# A minibinder for the Megamonas trehalose repressor

The target is the trehalose repressor from Megamonas.

Target sequence: MVNFIKVDDINAGKLMGEYIASLNHQQVVFLGVSPQDKAVGVDRYEGFKQGFLANNPQGKISFVQTDFSFEQAYNLGDTVVSFEPSAVVYATDNIALGLLRYFHEKKIHVPQDISLAGFGGYPVGSISYPSLTSLAFDYKHLGIKTVEKLLSMLQNQPVTSEYDHNMNLIIRESTRLAKI

Starting binder: MKVFLKKVPRDGDDSPYQIRVAALNDEDNRVADIVVETSDEEALDRIYDDIKEVVEERGIEVGDLEDLLEELRRR

Structure prediction before any mutation:
């Protein structure tokens, strides 16, 4: 049996869900991959549902399925806004970029009209307008942990599989308190 | 010690993104390995680069996992 380290995407989703709920958003769109296809990234949506609904049980989440492409996220803009959301959460950074282009062209202002947040923690994401609220992962620390486990295994030390929790919510310009 | 890396080819669109990392002990030719798993391809690429950087910063030789069997034959 091979040991593993996995990024804890359920925990990442929970932290984002708790945050969005703390801003009193009631109508939220989650733009991601289908949970039925066992596509990677579904854990972020599952965690988001848990964190958001536990802290805002009357809130509503509408799921919009996309592939991981910039182009499809852009093309789904009309569908996203048809739910009249106050916040949109995206599963990957390419999805955010597609939506930002759509919102810009439609003169929909982020965060004033719709809050936008998601997952990736791009260092360069701080240069977008607005800068994006995002859950960031510490992949350097994950790499160090990986090497340390391998060294321990070669020294006949017990090693366990684990989920990595080194992640931080970076609040930027793209989210705000929901309007009543 | 030598370390070997590979981004594991996906078996279908619904399989996870994985990196297999193996370490070879020069003294007894033992191999240890671990799988790092993530939810998207961009995270996979970032993790791969960071693992390689950490290994190289420690002065450890890095190779491709495909070469591990040939390395073991040389020993």
């Amino acid at each position: 049996m091979v040991n593993f380290i996995k990024v804890d995407d359920i925990n990442a989703g929970k932290l984002m869900g708790e945050y969005i709920a703390s801003l009193n958003h009631q109508q939220v769109v989650f733009l991601g991959v289908s949970p039925q296809d066992k596509a990677v990234g579904v854990d972020r949506y599952e965690g988001f549902k848990q964190g958001f609904l536990a802290n805002n049980p009357q809130g509503k989440i509408s799921f919009v399925q996309t592939d991981f492409s910039f182009e499809q996220a852009y093309n789904l803009g009309d569908t996203v806004v048809s739910f009249e959301p106050s916040a949109v959460v995206y599963a990957t950074d390419n999805i955010a970029l597609g939506l930002l282009r759509y919102f810009h062209e439609k003169k929909i202002h982020v965060p004033q009209d719709i809050s936008l947040a998601g997952f990736g923690g791009y260092p360069v994401g701080s240069i977008s307008y607005p800068s994006l609220t995002s859950l960031a992962f510490d992949y350097k620390h994950l790499g160090i942990k990986t090497v340390e486990k391998l060294l321990s295994m070669l020294q006949n030390q017990p090693v366990t599989s684990e989920y990595d929790h080194n992640m931080n919510l970076i609040i930027r310009e793209s989210t705000r308190l929901a309007k009543i | 010690m030598k370390v070997f890396l590979k981004k594991v080819p996906r078996d279908g669109d619904d399989s996870p993104y994985q990196i297999r990392v193996a370490a070879l002990n020069d003294e007894d030719n033992r191999v240890a390995d671990i799988v790092v798993e993530t939810s998207d391809e961009e995270a996979l690429d970032r993790i791969y680069d960071d693992i390689k950087e950490v290994v190289e910063e420690r002065g450890i030789e890095v190779g491709d996992l495909e070469d591990l069997l040939e390395e073991l034959r040389r020993r």

Nothing here was tested at the bench: structures and effects on binding alike are a model's predictions.

## The third strand and its neighbors

The first mutant gave the binder isoleucine in place of Arg30, threonine in place of Val35 and alanine in place of Ile47. It showed a large predicted loss against the starting design, our reference. Arg30 had hydrogen-bonded to the target's Asn156 and the backbone of Met153 and Leu154, which isoleucine's side chain cannot do. Thr35 kept its backbone pairing but left target Val2, while Ala47 no longer reached target Leu142.

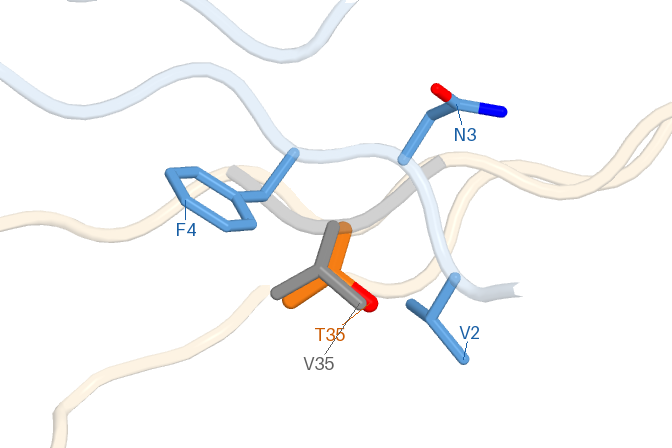
Threonine in place of Val35 near target Val2, Asn3 and Phe4, with the old side chain gray, the new orange and target residues blue. Each close-up shows one of several predicted models, with close polar atoms joined by dashes; some don't hold up in repeat predictions, and the text doesn't count them.

Tyrosine in place of Asp14, with glycine in place of Ala43, left predicted binding about level. Loop position 14 moved from target Lys38 to Ser34, Gln36 and Asp37. In the helix, Gly43 traded packing on target Tyr139 for a backbone hydrogen bond to Tyr122.

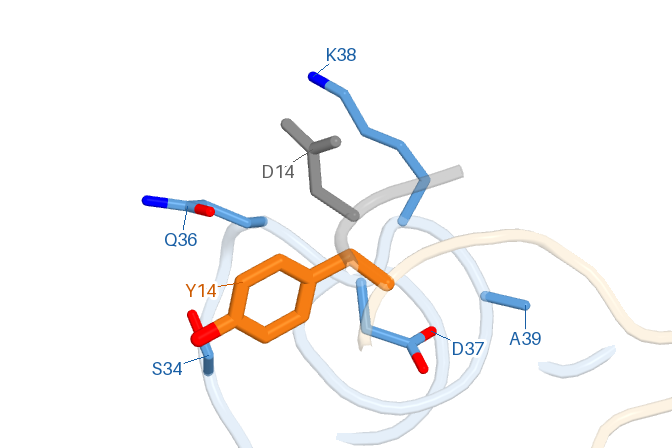
Tyrosine in place of Asp14, with target Ser34, Gln36, Asp37 and Lys38.

Leucine in place of Ala23 and glutamine in place of Glu53 brought a predicted loss. Position 53 only grazed the target either way. On the second strand, Leu23 lost target Leu150, while binder Asn25 and Arg30 let go of target Leu154, suggesting that the larger side chain crowded its neighbors.

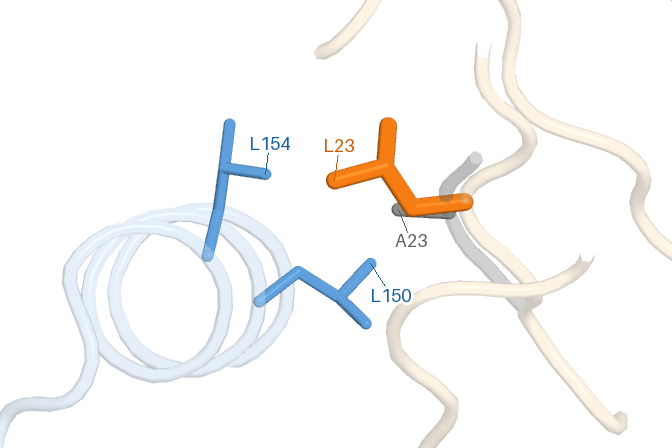
Leucine in place of Ala23, beside target Leu150 and Leu154.

## The helix and the second strand

Next came leucine in place of Asn25, alanine in place of Arg46 and glutamine in place of Glu57, with a large predicted loss. Leu25 hardly met target Leu154, and Ala46 was too short to keep arginine's packing on target Tyr122 and Tyr139. Neutral Gln57 gave up the salt bridge to target Lys140, although binder Glu53 formed one instead.

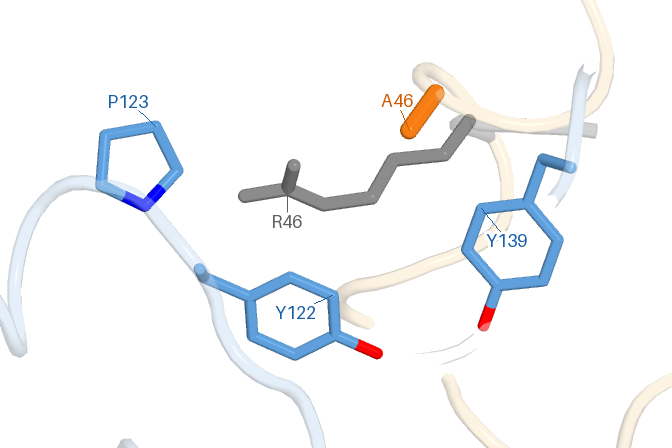
Alanine in place of Arg46, with target Tyr122, Pro123 and Tyr139.

Pairing leucine in place of Ala23 with alanine in place of Glu57 also produced a large predicted loss. Leu23 kept both target leucines this time, but binder Asn25 and Arg30 again lost target Leu154. Binder Glu53 once more took over the bridge to target Lys140, apparently without making up the difference.

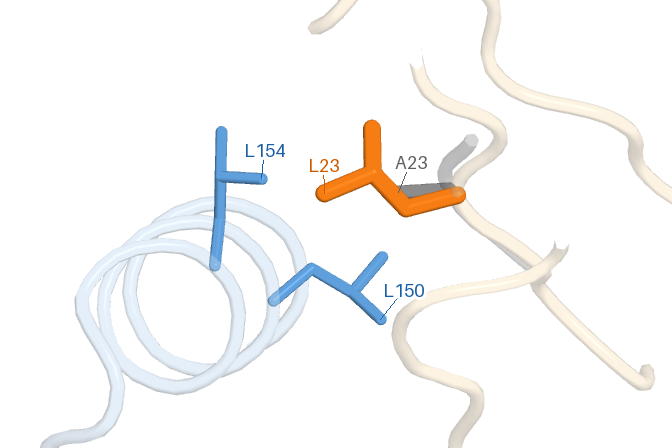
Leucine in place of Ala23, near target Leu150 and Leu154.

Glutamate in place of Asp14, tryptophan in place of Arg20 and methionine in place of Asp50 made little predicted difference. Glu14 merely brushed the target, and Trp20, replacing a marginal contact, found no lasting partner. Met50 still packed on target Tyr139 and Lys140, without aspartate's hydrogen bond to the Lys140 backbone.

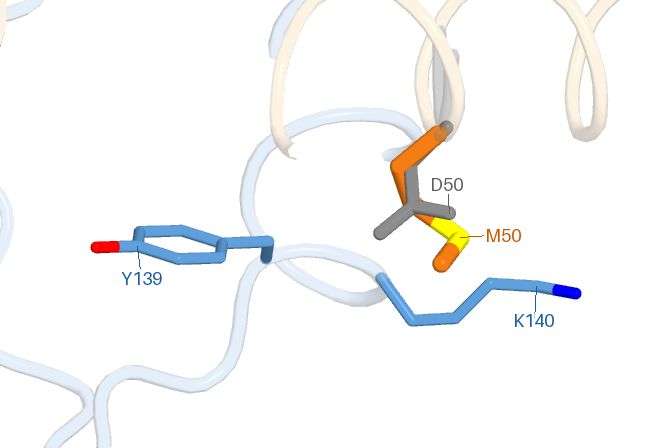
Methionine in place of Asp50, against target Tyr139 and Lys140.

With tyrosine in place of Met1 and glutamine in place of Asp50, the prediction again held steady. Tyr1 preserved packing on target Leu151 and Leu154 and added a hydrogen bond to Gln155. Gln50, like methionine, kept the packing but dropped the hydrogen bond, which therefore seemed dispensable.

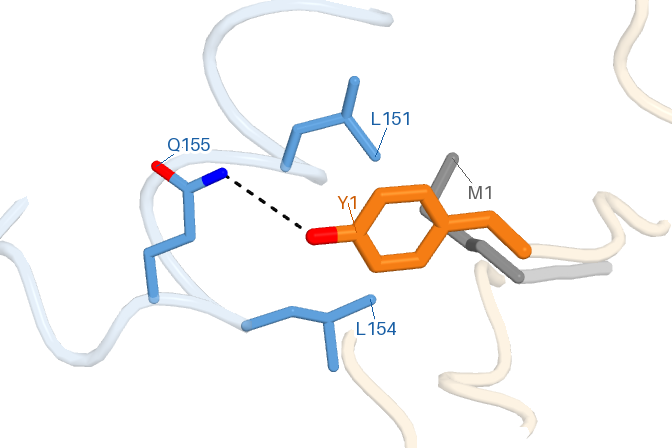
Tyrosine in place of Met1, with target Leu151, Leu154 and Gln155.

## Along the paired strands

Tyrosine in place of Asp14, isoleucine in place of Glu37 and isoleucine in place of Arg46 gave a predicted gain, and this mutant became the reference. Ile37 lost a salt bridge to target Lys6 and a backbone bond to Val7, but packed on Phe4 as well as Lys6. Ile46 kept both target tyrosines, and Tyr14 lay against target Gln36 and Asp37. Nonpolar side chains beside aromatic rings may have helped, though no swap was tested alone.

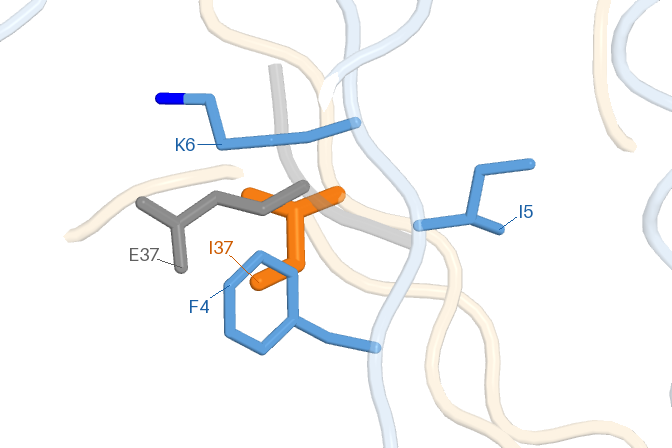
Isoleucine in place of Glu37, beside target Phe4, Ile5 and Lys6.

A mutant with alanine in place of Val21 and isoleucine in place of Arg30 suffered a large predicted loss. Ala21 scarcely reached target Thr146 and Leu150, where valine had packed. Ile30 again made no stable contact, giving up arginine's hydrogen bonds to target Leu154 and Asn156.

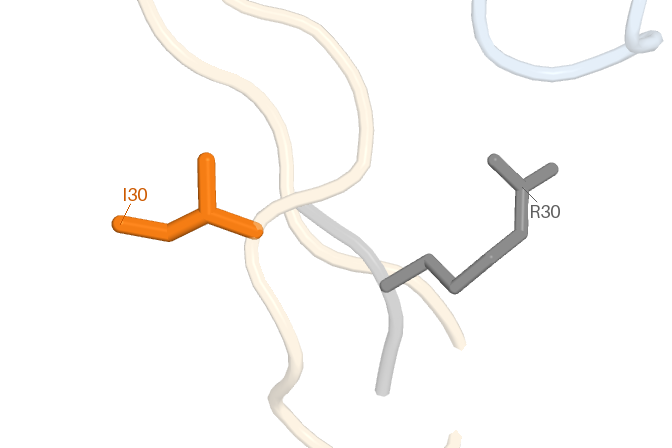
Isoleucine in place of Arg30, with the old binder laid onto the new pose and no target residue close enough to draw.

Isoleucine in place of Val35 and glycine in place of Ala43 led to a predicted loss. Ile35 kept valine's contacts, and Gly43 repeated its bond to target Tyr122. Binder Val36 slipped off target Ile5, but since the glycine had been tolerated earlier, the contacts offer no clear explanation.

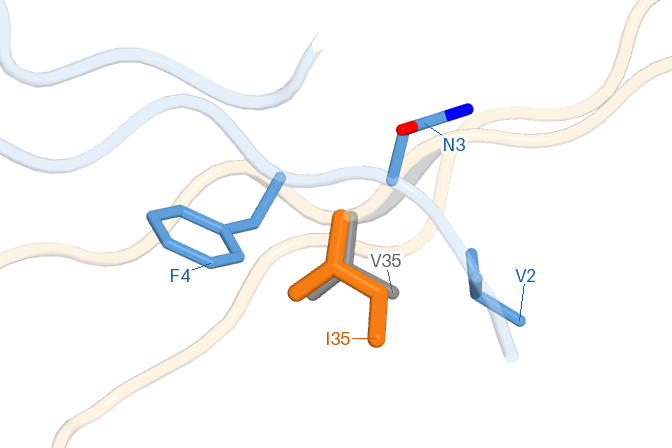
Isoleucine in place of Val35, near target Val2, Asn3 and Phe4.

Leucine in place of Ile34, together with glutamine in place of Ile47, yielded a predicted gain and was carried forward as the new reference. Leu34 exchanged target Ile5 for Thr146 while keeping Asn3, Phe4, Lys149 and Leu150, so it still spanned the target's strand and helix. Gln47 retained target Tyr139 but released Leu142. Binder Arg10 also reached target Phe68, so the benefit may have come partly from a wider adjustment.

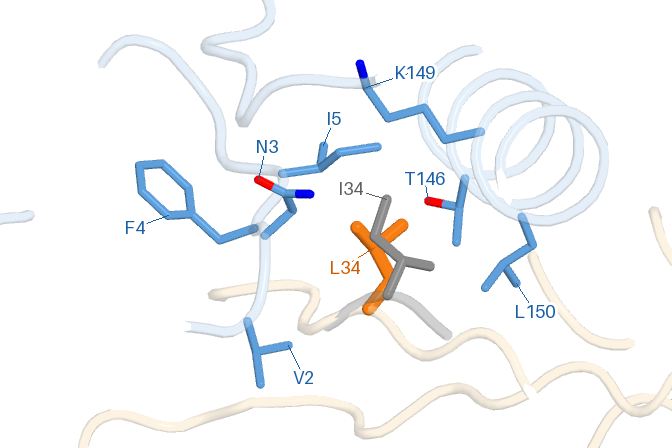
Leucine in place of Ile34, among target Asn3, Phe4, Ile5, Thr146, Lys149 and Leu150.

Lysine in place of Arg30, threonine in place of Val31 and glutamate in place of Arg58 resulted in a predicted loss. Lys30 kept the hydrogen bond to target Asn156 but not the one to Leu154's backbone, and position 31 stayed peripheral. Glu58 lost both packing on target Val147 and the salt bridge to Glu148, which probably repelled it.

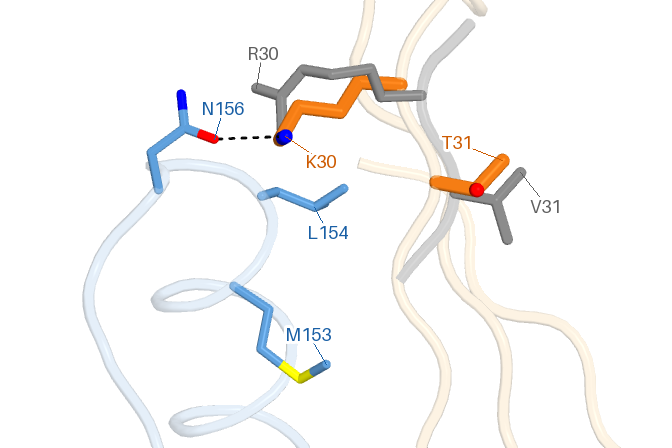
Lysine in place of Arg30 and threonine in place of Val31, with target Met153, Leu154 and Asn156.

## The loop and the helix face

For alanine in place of Asp13, arginine in place of Tyr17 and phenylalanine in place of Ile46, the outcome was a predicted loss. Ala13 and Phe46 kept their predecessors' partners, while Arg17 left target Phe68 for a salt bridge with Asp37. Binder Arg10 and Asp40 lost that ring too, and uncovering it may have cost more than the bridge returned.

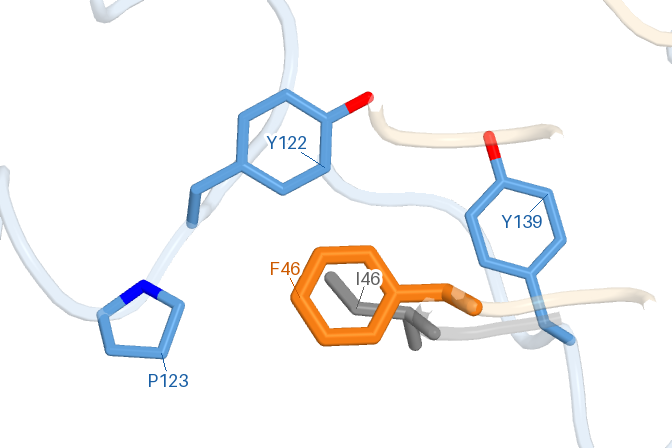
Phenylalanine in place of Ile46, beside target Tyr122, Pro123 and Tyr139.

Valine in place of Ile46 and tryptophan in place of Gln47 registered a predicted loss. The shorter Val46 missed target Tyr122. Trp47 added target Ile5, Val7 and Leu142 to Tyr139, but binder Arg10 and Asp13 lost their contacts, perhaps because the bulky ring shifted the binder.

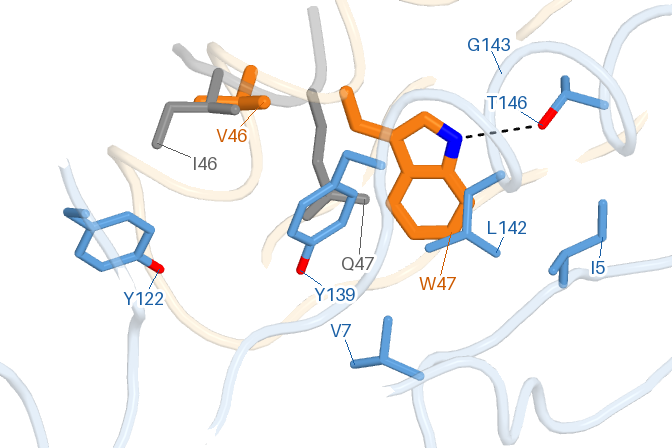
Tryptophan in place of Gln47 and valine in place of Ile46, with target Ile5, Val7, Tyr122, Tyr139 and Leu142.

Combining glutamate in place of Ala23, methionine in place of Glu42 and proline in place of Glu57 caused a large predicted loss. The model could not place this mutant reliably, so its contacts are unknown. Plausibly, Glu23 set a charge against the target's leucines, and Pro57 disturbed the helix while removing a salt bridge. Glu42 had packed on target Tyr122.

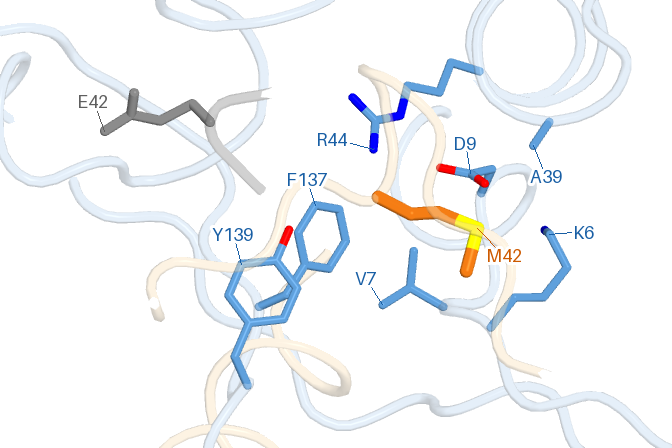
Methionine in place of Glu42, laid onto the earlier design's pose near target Lys6, Val7, Asp9, Arg44 and Tyr139.

Threonine in place of Gln47 and leucine in place of Val55 came with a large predicted loss. Thr47 only skimmed target Tyr139, where glutamine had packed. Leu55 made fuller contact with target Val147, but binder Asn25 and Arg30 lost contacts with target Leu154, suggesting that the added bulk unsettled that edge.

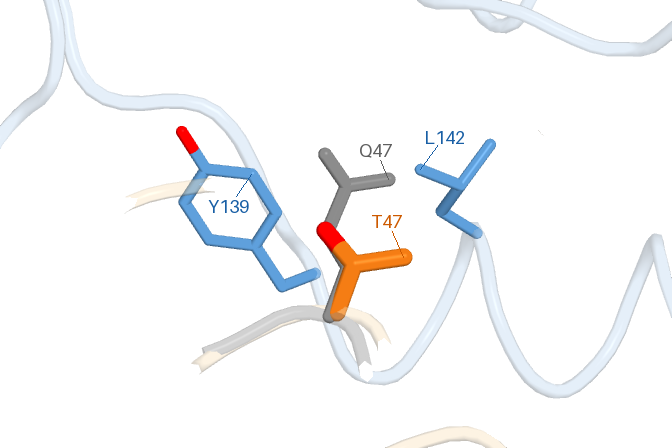
Threonine in place of Gln47, near target Tyr139 and Leu142.

Alanine in place of Leu24, alongside leucine in place of Arg58, meant a predicted loss. Position 24 had hardly touched the target, though it may have supported the binder's fold. Leu58 barely met target Val147 and could not replace arginine's salt bridge to Glu148.

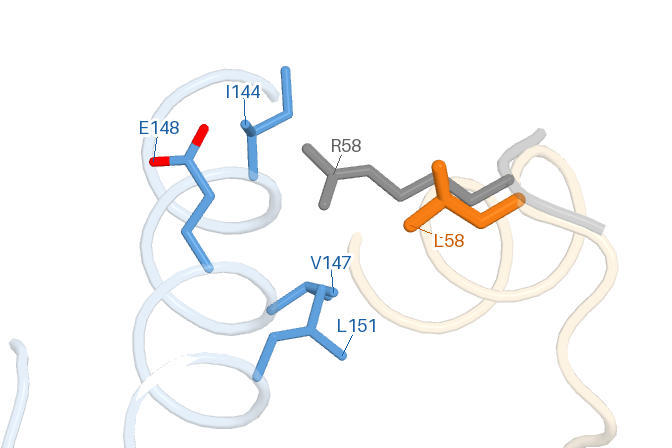
Leucine in place of Arg58, with target Ile144, Val147, Glu148 and Leu151.

## What this target wants

The best design, a predicted gain over the start with a confidently modelled interface, carried Tyr14, Leu34, Ile37, Ile46 and Gln47.

Its sequence: MKVFLKKVPRDGDYSPYQIRVAALNDEDNRVADLVVITSDEEALDIQYDDIKEVVEERGIEVGDLEDLLEELRRR

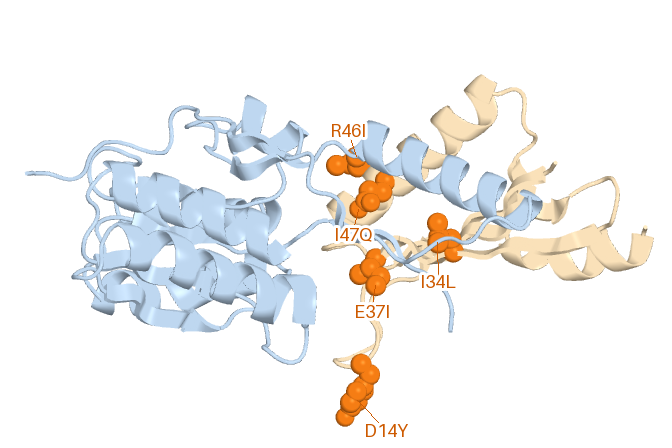
The whole final complex, with the target pale blue, the binder pale orange and side chains that differ from the start as orange spheres.

Every mutant combined swaps, so preferences at single positions remain inferences. The predictions favor a binder strand whose backbone pairs with target Asn3 and Ile5 through Val35 and Ile37, with leucine at 34 reaching across to the target's helix. On that helix, they favor binder Val21 and a small Ala23 against target Leu150, and Arg30 hydrogen-bonding at its end.

Along the binder's helix, they favor mid-sized, nonpolar isoleucine at 46 against target Tyr122 and Tyr139, glutamine at 47, and complementary charges: Glu57 for target Lys140 and Arg58 for target Glu148. Binder Tyr17 seems worth keeping against target Phe68, whereas positions 1, 14 and 50 look tolerant.

The predictions discourage enlarging binder position 23, shrinking 21 or 46, or replacing Arg30, Glu57 or Arg58. Adding bulk for extra contacts, as at 47 and 55, came with predicted losses when contacts elsewhere slipped.